# Reshaping a nanobody against a CdiI immunity protein

The target is a CdiI immunity protein domain-containing protein from Curtobacterium, possibly a single domain of it. Its binding site spans helices and loops, mixing hydrophobic side chains with exposed aspartates.

Target sequence: MDFEALKARTPAISSILSGAFHQDWQDDWDSAEDVWRAAIDDAPSPQISQLDADSALLIEHLHTDADVLRFISVNASGFSPQLDAMREPRQWLRTLHARVQTRTDREGAL

Starting nanobody (VHH): EVQLQASGGGFVQPGGSLRLSCAASGAIFGFGTLGWFRQAPGKEREFVSAIKISKYITHYYADSVKGRFTISRDNSKNTVYLQMNSLRAEDTATYYCAWYFVSGGRITYAYWGQGTQVTVSS

Predicted complex (target, then binder):
Amino acid sequence: MDFEALKARTPAISSILSGAFHQDWQDDWDSAEDVWRAAIDDAPSPQISQLDADSALLIEHLHTDADVLRFISVNASGFSPQLDAMREPRQWLRTLHARVQTRTDREGAL
Amino acid sequence: EVQLQASGGGFVQPGGSLRLSCAASGAIFGFGTLGWFRQAPGKEREFVSAIKISKYITHYYADSVKGRFTISRDNSKNTVYLQMNSLRAEDTATYYCAWYFVSGGRITYAYWGQGTQVTVSS
Repeated sequence: MDFEALKARTPAISSILSGAFHQDWQDDWDSAEDVWRAAIDDAPSPQISQLDADSALLIEHLHTDADVLRFISVNASGFSPQLDAMREPRQWLRTLHARVQTRTDREGAL
Repeated sequence: EVQLQASGGGFVQPGGSLRLSCAASGAIFGFGTLGWFRQAPGKEREFVSAIKISKYITHYYADSVKGRFTISRDNSKNTVYLQMNSLRAEDTATYYCAWYFVSGGRITYAYWGQGTQVTVSS
């Protein structure tokens, strides 16, 4: 699998992992949950379709814990599913996808 | 893909005002740093103003623009504004917006917009 290509095809989620979760991210945020809340739950309406497309593509291509960890690694992310979310990597990816779906559903409920 | 578009530039007399806008597609203005930079012909690009969105919302201004320029955002429109008052000839430049992140005192991740020209002349 070409993880760099997948990173380029998922700009919204990759910018959260690479940007918001930079190596000093704990200077900016109290918890990883706060980052995901700001970036997904509180995402501006124009960004919802990109988040939805990105999370669907990640679920489709990242089949194992190792795949998820490799994707996080190519983003040079400071985020760890195990340490910061207390989940195994693939389990965390499923929760991320569900979180995006919840935000998408709220957009449609308006 | 992230695309930023700066607009609102123009020609104005000294002492006048302009409001620049930075609109984005693909960028999530709910976090990170949204900033304005400017470059005059023959000069290096310089920082103007930024809004950093993290656990706190923090506003930054270069010393040369403090008290004259105000940065703000409208999250519902995914847009950042730069209100420029009391304009001077030295404010003449191409103005660029950027969405970026800083770690260890350096920009580690950035997207840049196309510039908009501001000209202050009598």

Numbering is sequential along each chain, not by an antibody scheme. Structures and outcomes are computed: a predicted interface score, not an experiment, settles each comparison.

Each candidate is made from the incumbent, the best design so far, and compared with it. Replaced residues belong to the nanobody, and the residues they contact belong to the target.

## 1. What comes of glycine 30 to serine and lysine 55 to serine?

Gly30 in CDR1 grazes Ala38 and Pro44. Lys55 in CDR2 lies against Asp28 and Trp29 and forms a salt bridge with Asp30. Predicted binding is improved, making this candidate the incumbent. Ser30 hydrogen-bonds to the Ala38 backbone, and Ser55 to Asp34 and the Asp30 backbone. Together these bonds may outweigh the lost salt bridge.

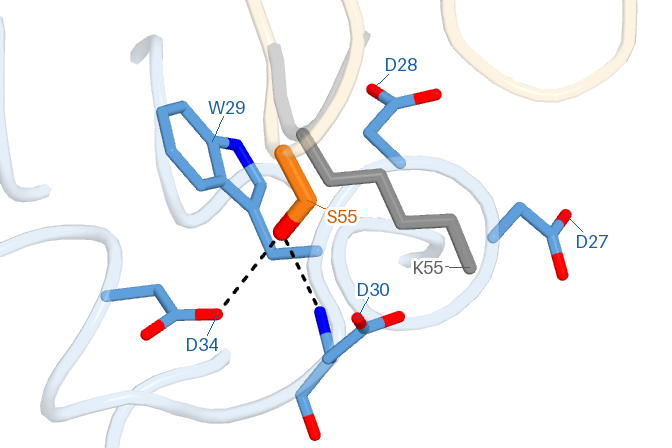
Lysine 55 to serine near Asp28, Trp29, Asp30 and Asp34, with the old side chain gray, the new one orange and target residues blue. Dashes in these pictures mark polar contacts in a single prediction; a bond that most other predictions lack is treated as absent in the text.

## 2. What about serine 30 to tyrosine, isoleucine 53 to threonine and serine 103 to histidine?

Ser30 bonds to Ala38, Ile53 in CDR2 brushes Trp29, and Ser103 in CDR3 bonds to His22 and Asp24. The candidate scores far below the incumbent. No reliable complex emerges; rings may fit poorly where serines sat, though any of the replacements could be responsible.

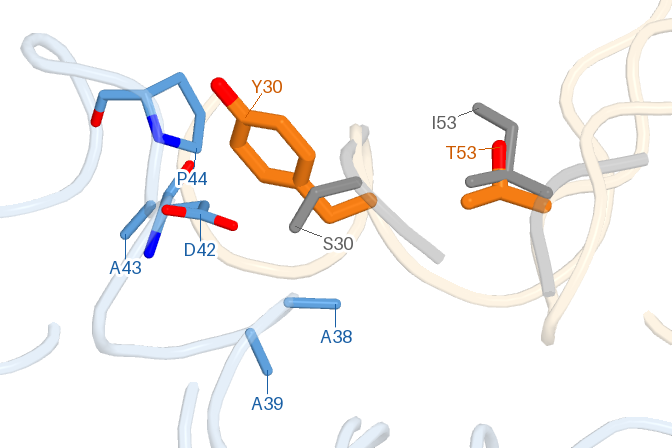
Serine 30 to tyrosine and isoleucine 53 to threonine, overlaid on the earlier pose, with Ala38 and Pro44.

## 3. How does phenylalanine 31 to leucine fare?

Phe31 in CDR1 nestles among Ser15, Ile16, Ala20, Trp29 and Ala39. Predicted binding is much weaker. Leucine keeps only Trp29 and Ala39, and the nanobody shifts, suggesting that it fills this hydrophobic pocket poorly.

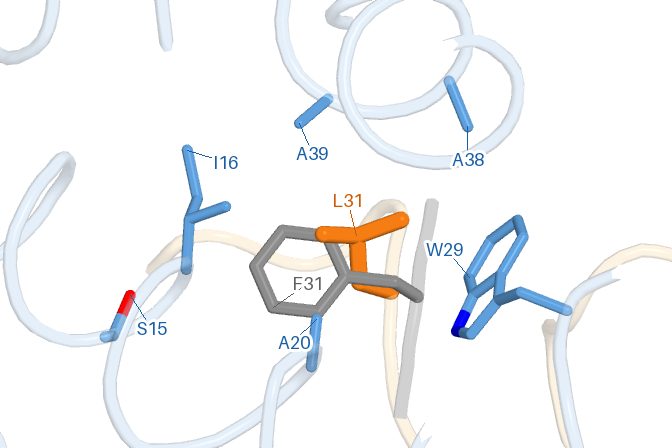
Phenylalanine 31 to leucine among Ile16, Ala20, Trp29 and Ala39.

## 4. What does serine 54 to arginine do?

Ser54 in CDR2 rests against Asp28 and Trp29, bonding to the Asp28 backbone. Predicted binding is greatly reduced, and the placement becomes uncertain. Despite the nearby negative charge, arginine is probably too bulky.

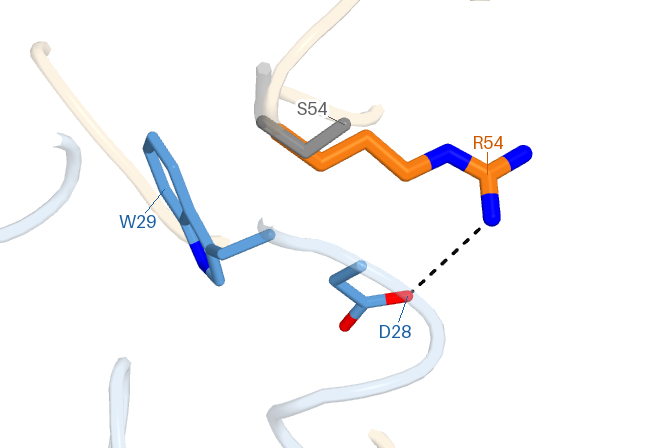
Serine 54 to arginine beside Asp28 and Trp29.

## 5. What follows alanine 27 to serine, serine 55 to tryptophan and tyrosine 109 to leucine?

Ala27 in CDR1 skims Gln47, Ser55 bonds to Asp28, Asp30 and Asp34, and Tyr109 in CDR3 covers Ser18 and Gly19. The candidate is far inferior by the score and has no dependable pose. Losing the Ser55 hydroxyl to a large ring is one possible cause.

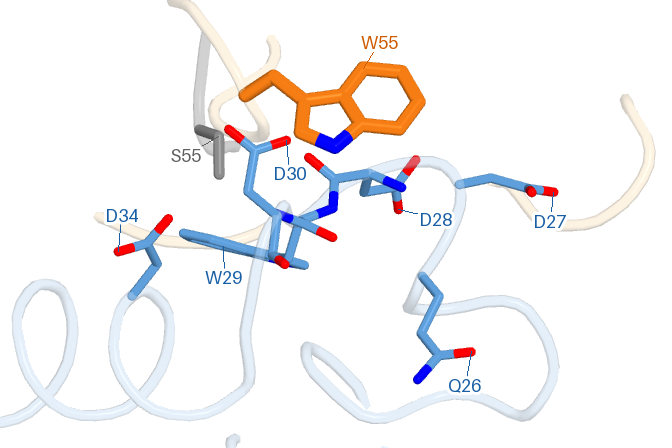
Serine 55 to tryptophan, overlaid on the earlier pose, near Trp29, Asp30 and Asp34.

## 6. And serine 30 to isoleucine, isoleucine 53 to threonine and tyrosine 109 to threonine?

The original residues meet the Ala38 backbone, the edge of Trp29, and Ser18 and Gly19, respectively. Predicted binding is much reduced. Ile30 trades its hydrogen bond for contact with Pro44, Thr53 still brushes Trp29, and Thr109 finds no steady partner. The lost contacts may add up.

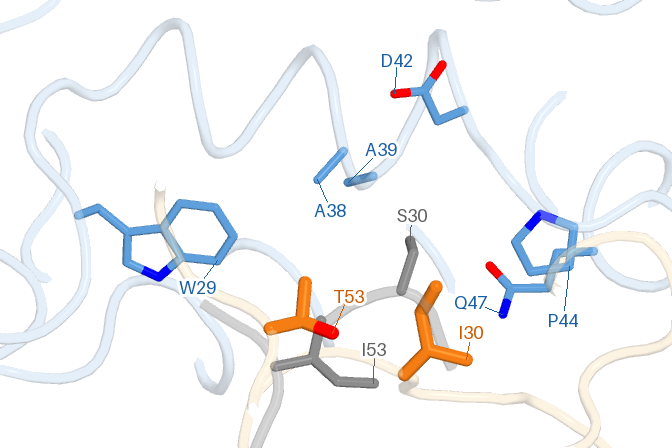
Serine 30 to isoleucine and isoleucine 53 to threonine, with Trp29, Ala38 and Pro44.

## 7. What results from phenylalanine 29 to tyrosine, tyrosine 56 to valine and phenylalanine 101 to glutamine?

Phe29 in CDR1 grazes Pro44, Tyr56 in CDR2 bonds to Asp30, and Phe101 in CDR3 lies on Gly19. This candidate scores far lower. Gln101 bonds to the Gly19 backbone and touches His22, but Tyr29 and Val56 make no lasting contact. Binder Ile28 and Ser30 also lose contacts, suggesting that CDR1 is unsettled.

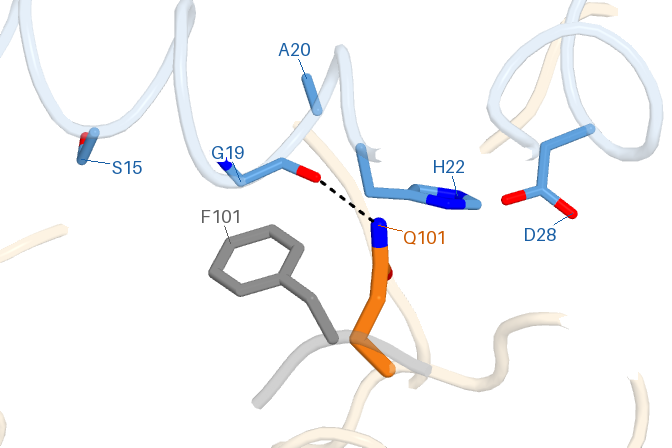
Phenylalanine 101 to glutamine near Gly19, Ala20 and His22.

## 8. How does isoleucine 53 to serine compare?

Ile53 makes only glancing contact with Trp29. Predicted binding is far weaker, with no trustworthy pose. Target contacts do not explain this. Isoleucine may support the nanobody's own loop, which would also fit the Thr53 results.

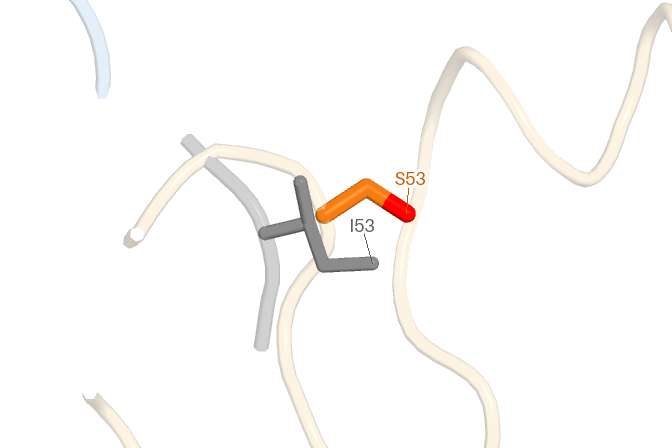
Isoleucine 53 to serine, overlaid on the earlier pose, with no target residue close enough to draw.

## 9. What happens with tyrosine 109 to glutamate?

Tyr109 lies across Ser18 and Gly19. Predicted binding is stronger, and the candidate becomes the incumbent. Glu109 hydrogen-bonds to Ser18, so this spot seems to suit a polar group with enough reach, which the shorter threonine may have lacked.

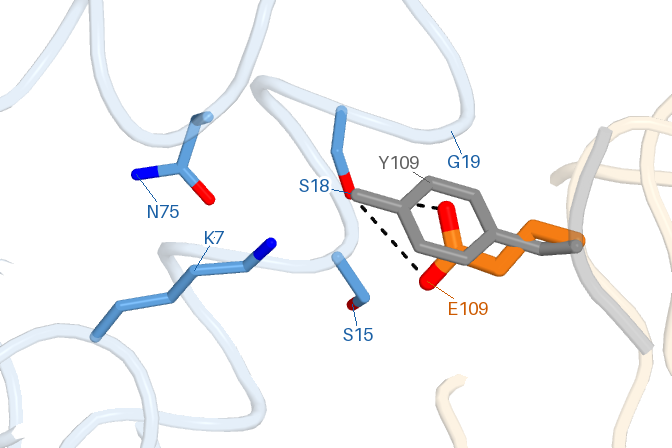
Tyrosine 109 to glutamate near Ser15, Ser18 and Gly19.

## 10. What is the effect of lysine 52 to arginine?

Lys52 in CDR2 leans against Asp28 and forms a salt bridge with it. The candidate scores below the incumbent. Arginine keeps the bridge but not the packing, and binder Tyr56 stops leaning on Asp30. Its broader tip may fit these surroundings less snugly.

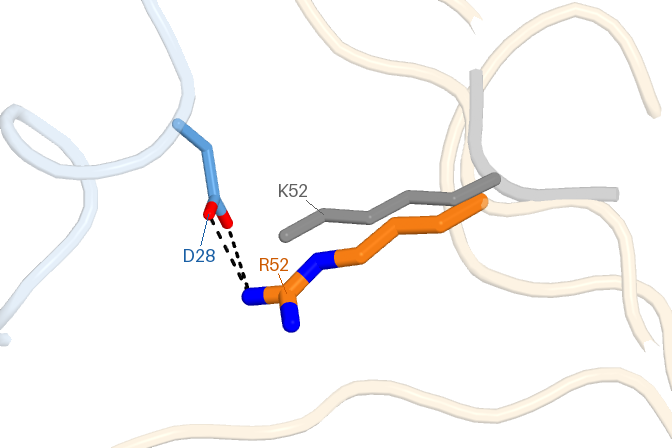
Lysine 52 to arginine beside Asp28.

## 11. What comes of phenylalanine 31 to isoleucine, tyrosine 56 to phenylalanine and phenylalanine 101 to tyrosine?

Phe31 fills its pocket, Tyr56 bonds to Asp30, and Phe101 covers Gly19 and Ala20. Predicted binding is sharply reduced. Ile31 touches Trp29, Ala38 and Ala39 but misses Ile16 and Ala20, Phe56 lacks the bonding hydroxyl, and Tyr101 adds contact with His22. The binder also loses backbone bonds to Gln47, and the blame cannot be apportioned.

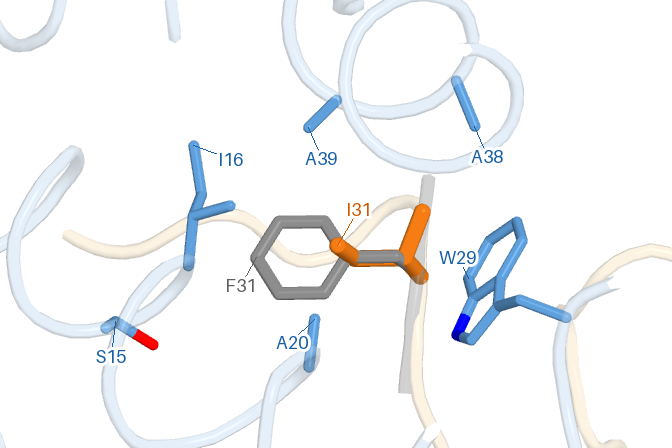
Phenylalanine 31 to isoleucine among Ile16, Trp29, Ala38 and Ala39.

## 12. What about serine 30 to leucine, serine 55 to proline and serine 103 to arginine?

These serines anchor the CDR loops, with bonds to Ala38, Asp34 and Asp24 among others. By the score the candidate is far inferior, and its binding mode is unresolved. All three hydroxyls go, and proline also removes a backbone hydrogen-bond donor, plausibly compounding the loss.

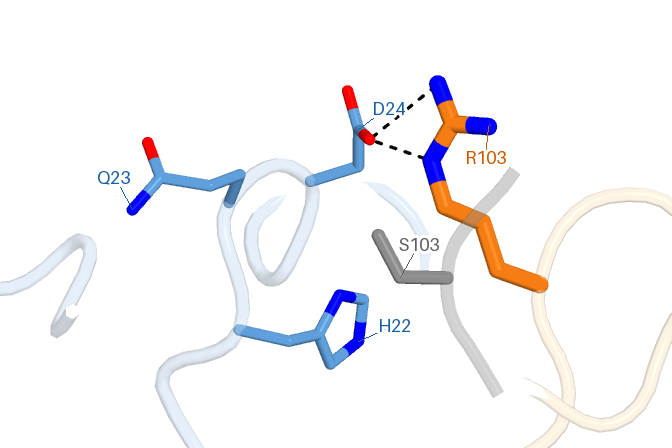
Serine 103 to arginine near His22, Gln23 and Asp24.

## 13. How do phenylalanine 31 to isoleucine, lysine 52 to arginine and serine 54 to glycine fare?

Phe31 occupies the pocket, Lys52 pairs with Asp28, and Ser54 rests on Asp28 and Trp29. The candidate scores above the incumbent and takes its place. Ile31 now reaches Ile16 and Ala20 as well as Trp29, Ala38 and Ala39. Arg52 keeps the salt bridge, while Gly54 only skims the target.

Arg52 scored lower alone, as did Ile31 in other company, so context seems to matter. Glycine may let the loops settle differently, but it is never tested alone.

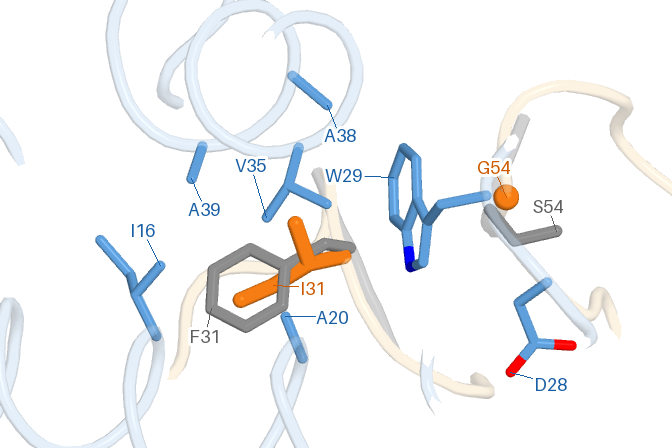
Phenylalanine 31 to isoleucine and serine 54 to glycine, with Ile16, Ala20, Asp28 and Trp29.

## 14. What follows serine 30 to threonine and serine 103 to arginine?

Ser30 bonds to Ala38, and Ser103 to His22 and Asp24. Predicted binding is weaker. Thr30 keeps its bond and adds Pro44, while Arg103 forms a salt bridge with Asp24. However, binder Gly104 and Asn75 lose their bonds to Asp24 and Asp42, which may cost more than the new contacts supply.

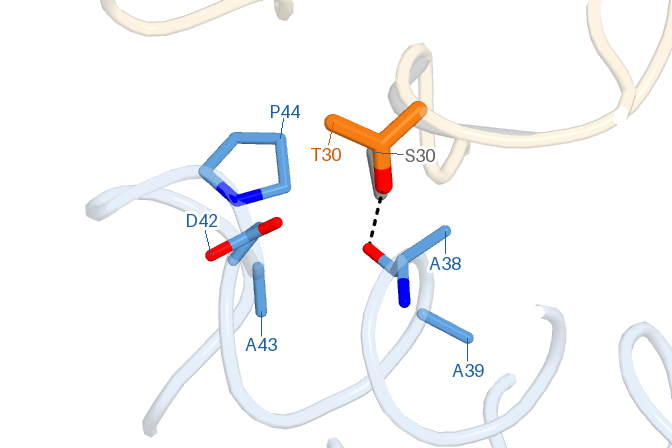
Serine 30 to threonine near Ala38, Asp42 and Pro44.

## 15. And isoleucine 28 to valine, serine 55 to phenylalanine and phenylalanine 101 to glycine?

Ile28 in CDR1 sits against Ala12 and Ile16, Ser55 bonds to the aspartates around Trp29, and Phe101 covers Gly19 and Ala20. The candidate scores far below the incumbent and cannot be placed reliably. Reduced hydrophobic packing, crowding at position 55, or both could explain it.

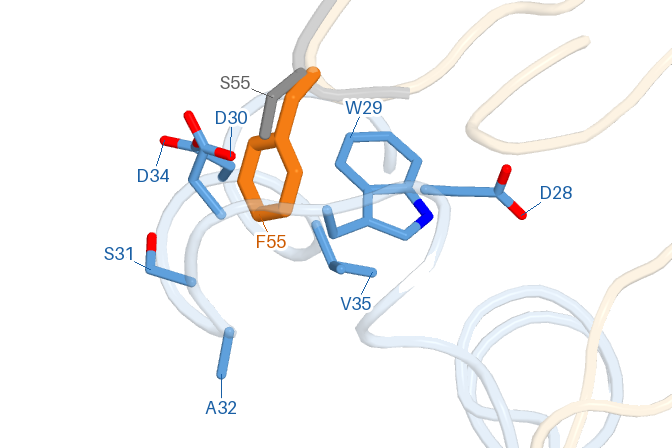
Serine 55 to phenylalanine, overlaid on the earlier pose, near Trp29, Asp30 and Asp34.

## 16. What results from serine 30 to glutamine and isoleucine 31 to leucine?

Ser30 holds the Ala38 backbone, and Ile31 spans the pocket from Ile16 to Ala39. Predicted binding is much weaker. Gln30 bonds to Ala38, Ala39 and Gln47, yet Leu31 misses Ile16, as it did before. Binder Gly26, Asn75 and Asn78 also lose contacts, so the extra bonds may come at the expense of overall fit.

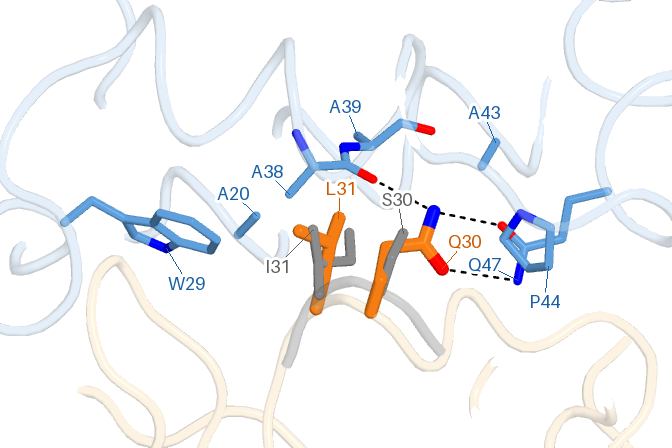
Serine 30 to glutamine and isoleucine 31 to leucine, with Trp29, Ala38, Ala39 and Gln47.

## 17. What does arginine 52 to aspartate do?

Arg52 forms a salt bridge with Asp28. Predicted binding is greatly reduced, leaving no credible pose. Reversing the charge probably turns attraction into repulsion.

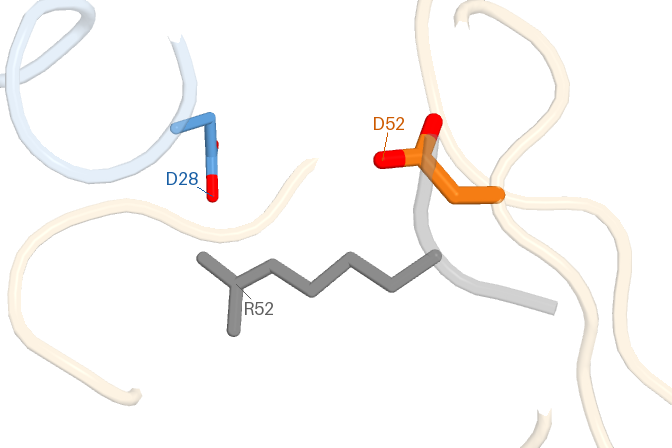
Arginine 52 to aspartate, overlaid on the earlier pose, beside Asp28.

## 18. How does glycine 54 to aspartate compare?

Gly54 lightly touches Asp28 and Trp29. The candidate is far inferior by the score, and its placement is uncertain. Arginine also fared badly here, so limited room is a likely cause, perhaps worsened by repulsion from Asp28.

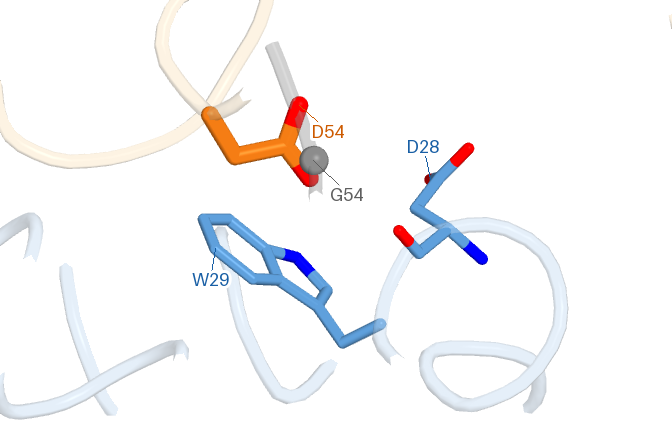
Glycine 54 to aspartate, overlaid on the earlier pose, beside Asp28 and Trp29.

## 19. What happens with isoleucine 28 to glycine and isoleucine 53 to threonine?

Ile28 contacts Ala12 and Ile16, while Ile53 brushes Trp29. Predicted binding is far weaker. Gly28 merely grazes Gln47, Thr53 stays near Trp29, and the nanobody shifts, with binder Ser55 losing its bond to Asp34. Lost packing and a less supported CDR2 could both contribute.

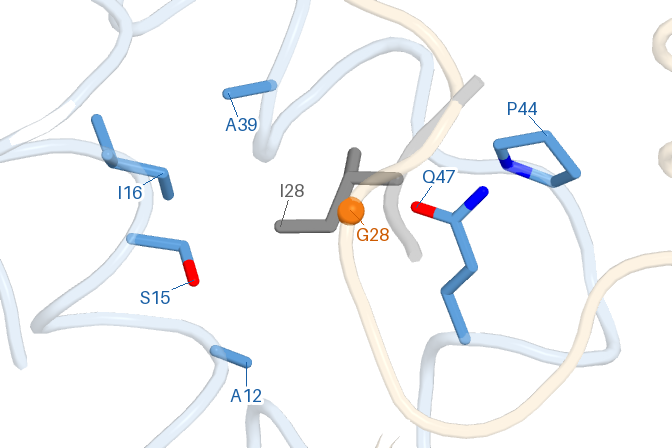
Isoleucine 28 to glycine near Ala12, Ile16 and Gln47.

## What does this target want from a binder?

Candidate 13 is the best overall, scoring far above the start with a confidently predicted interface. It carries Ser30, Ile31, Arg52, Gly54, Ser55 and Glu109.

Final sequence: EVQLQASGGGFVQPGGSLRLSCAASGAIFSIGTLGWFRQAPGKEREFVSAIRIGSYITHYYADSVKGRFTISRDNSKNTVYLQMNSLRAEDTATYYCAWYFVSGGRITEAYWGQGTQVTVSS

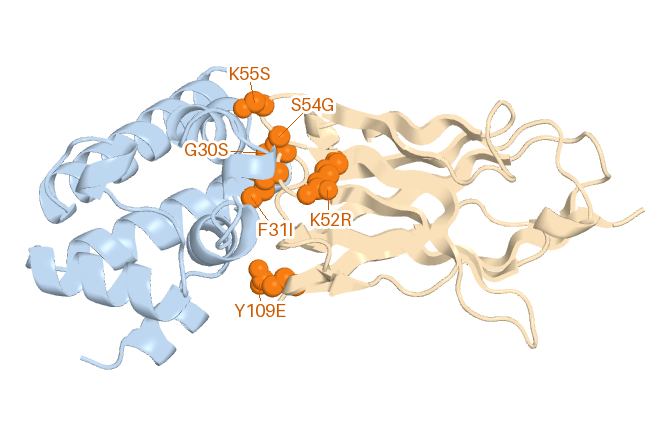
The final complex, with the target pale blue, the binder pale orange and side chains changed from the start as orange spheres.

The predictions favor a hydrophobic anchor ringed by polar contacts. Binder position 31 should fill the pocket lined by the target's Ile16, Ala20, Trp29 and Ala39, as phenylalanine does, or isoleucine alongside Arg52 and Gly54. Binder Ile28 and Phe101 extend that packing.

Around the anchor, they favor a positive charge at 52 facing Asp28, a tiny residue at 54, and glutamate at 109 reaching Ser18. Serines at 30, 55 and 103 supply hydrogen bonds to the Ala38 backbone, Asp34, and His22 and Asp24, respectively.

They disfavor leucine at 31, aspartate at 52, arginine or aspartate at 54, and a small polar residue in place of Ile53, despite its slight target contact. Enlarging the three serines also looks risky, although that evidence comes only from combined replacements.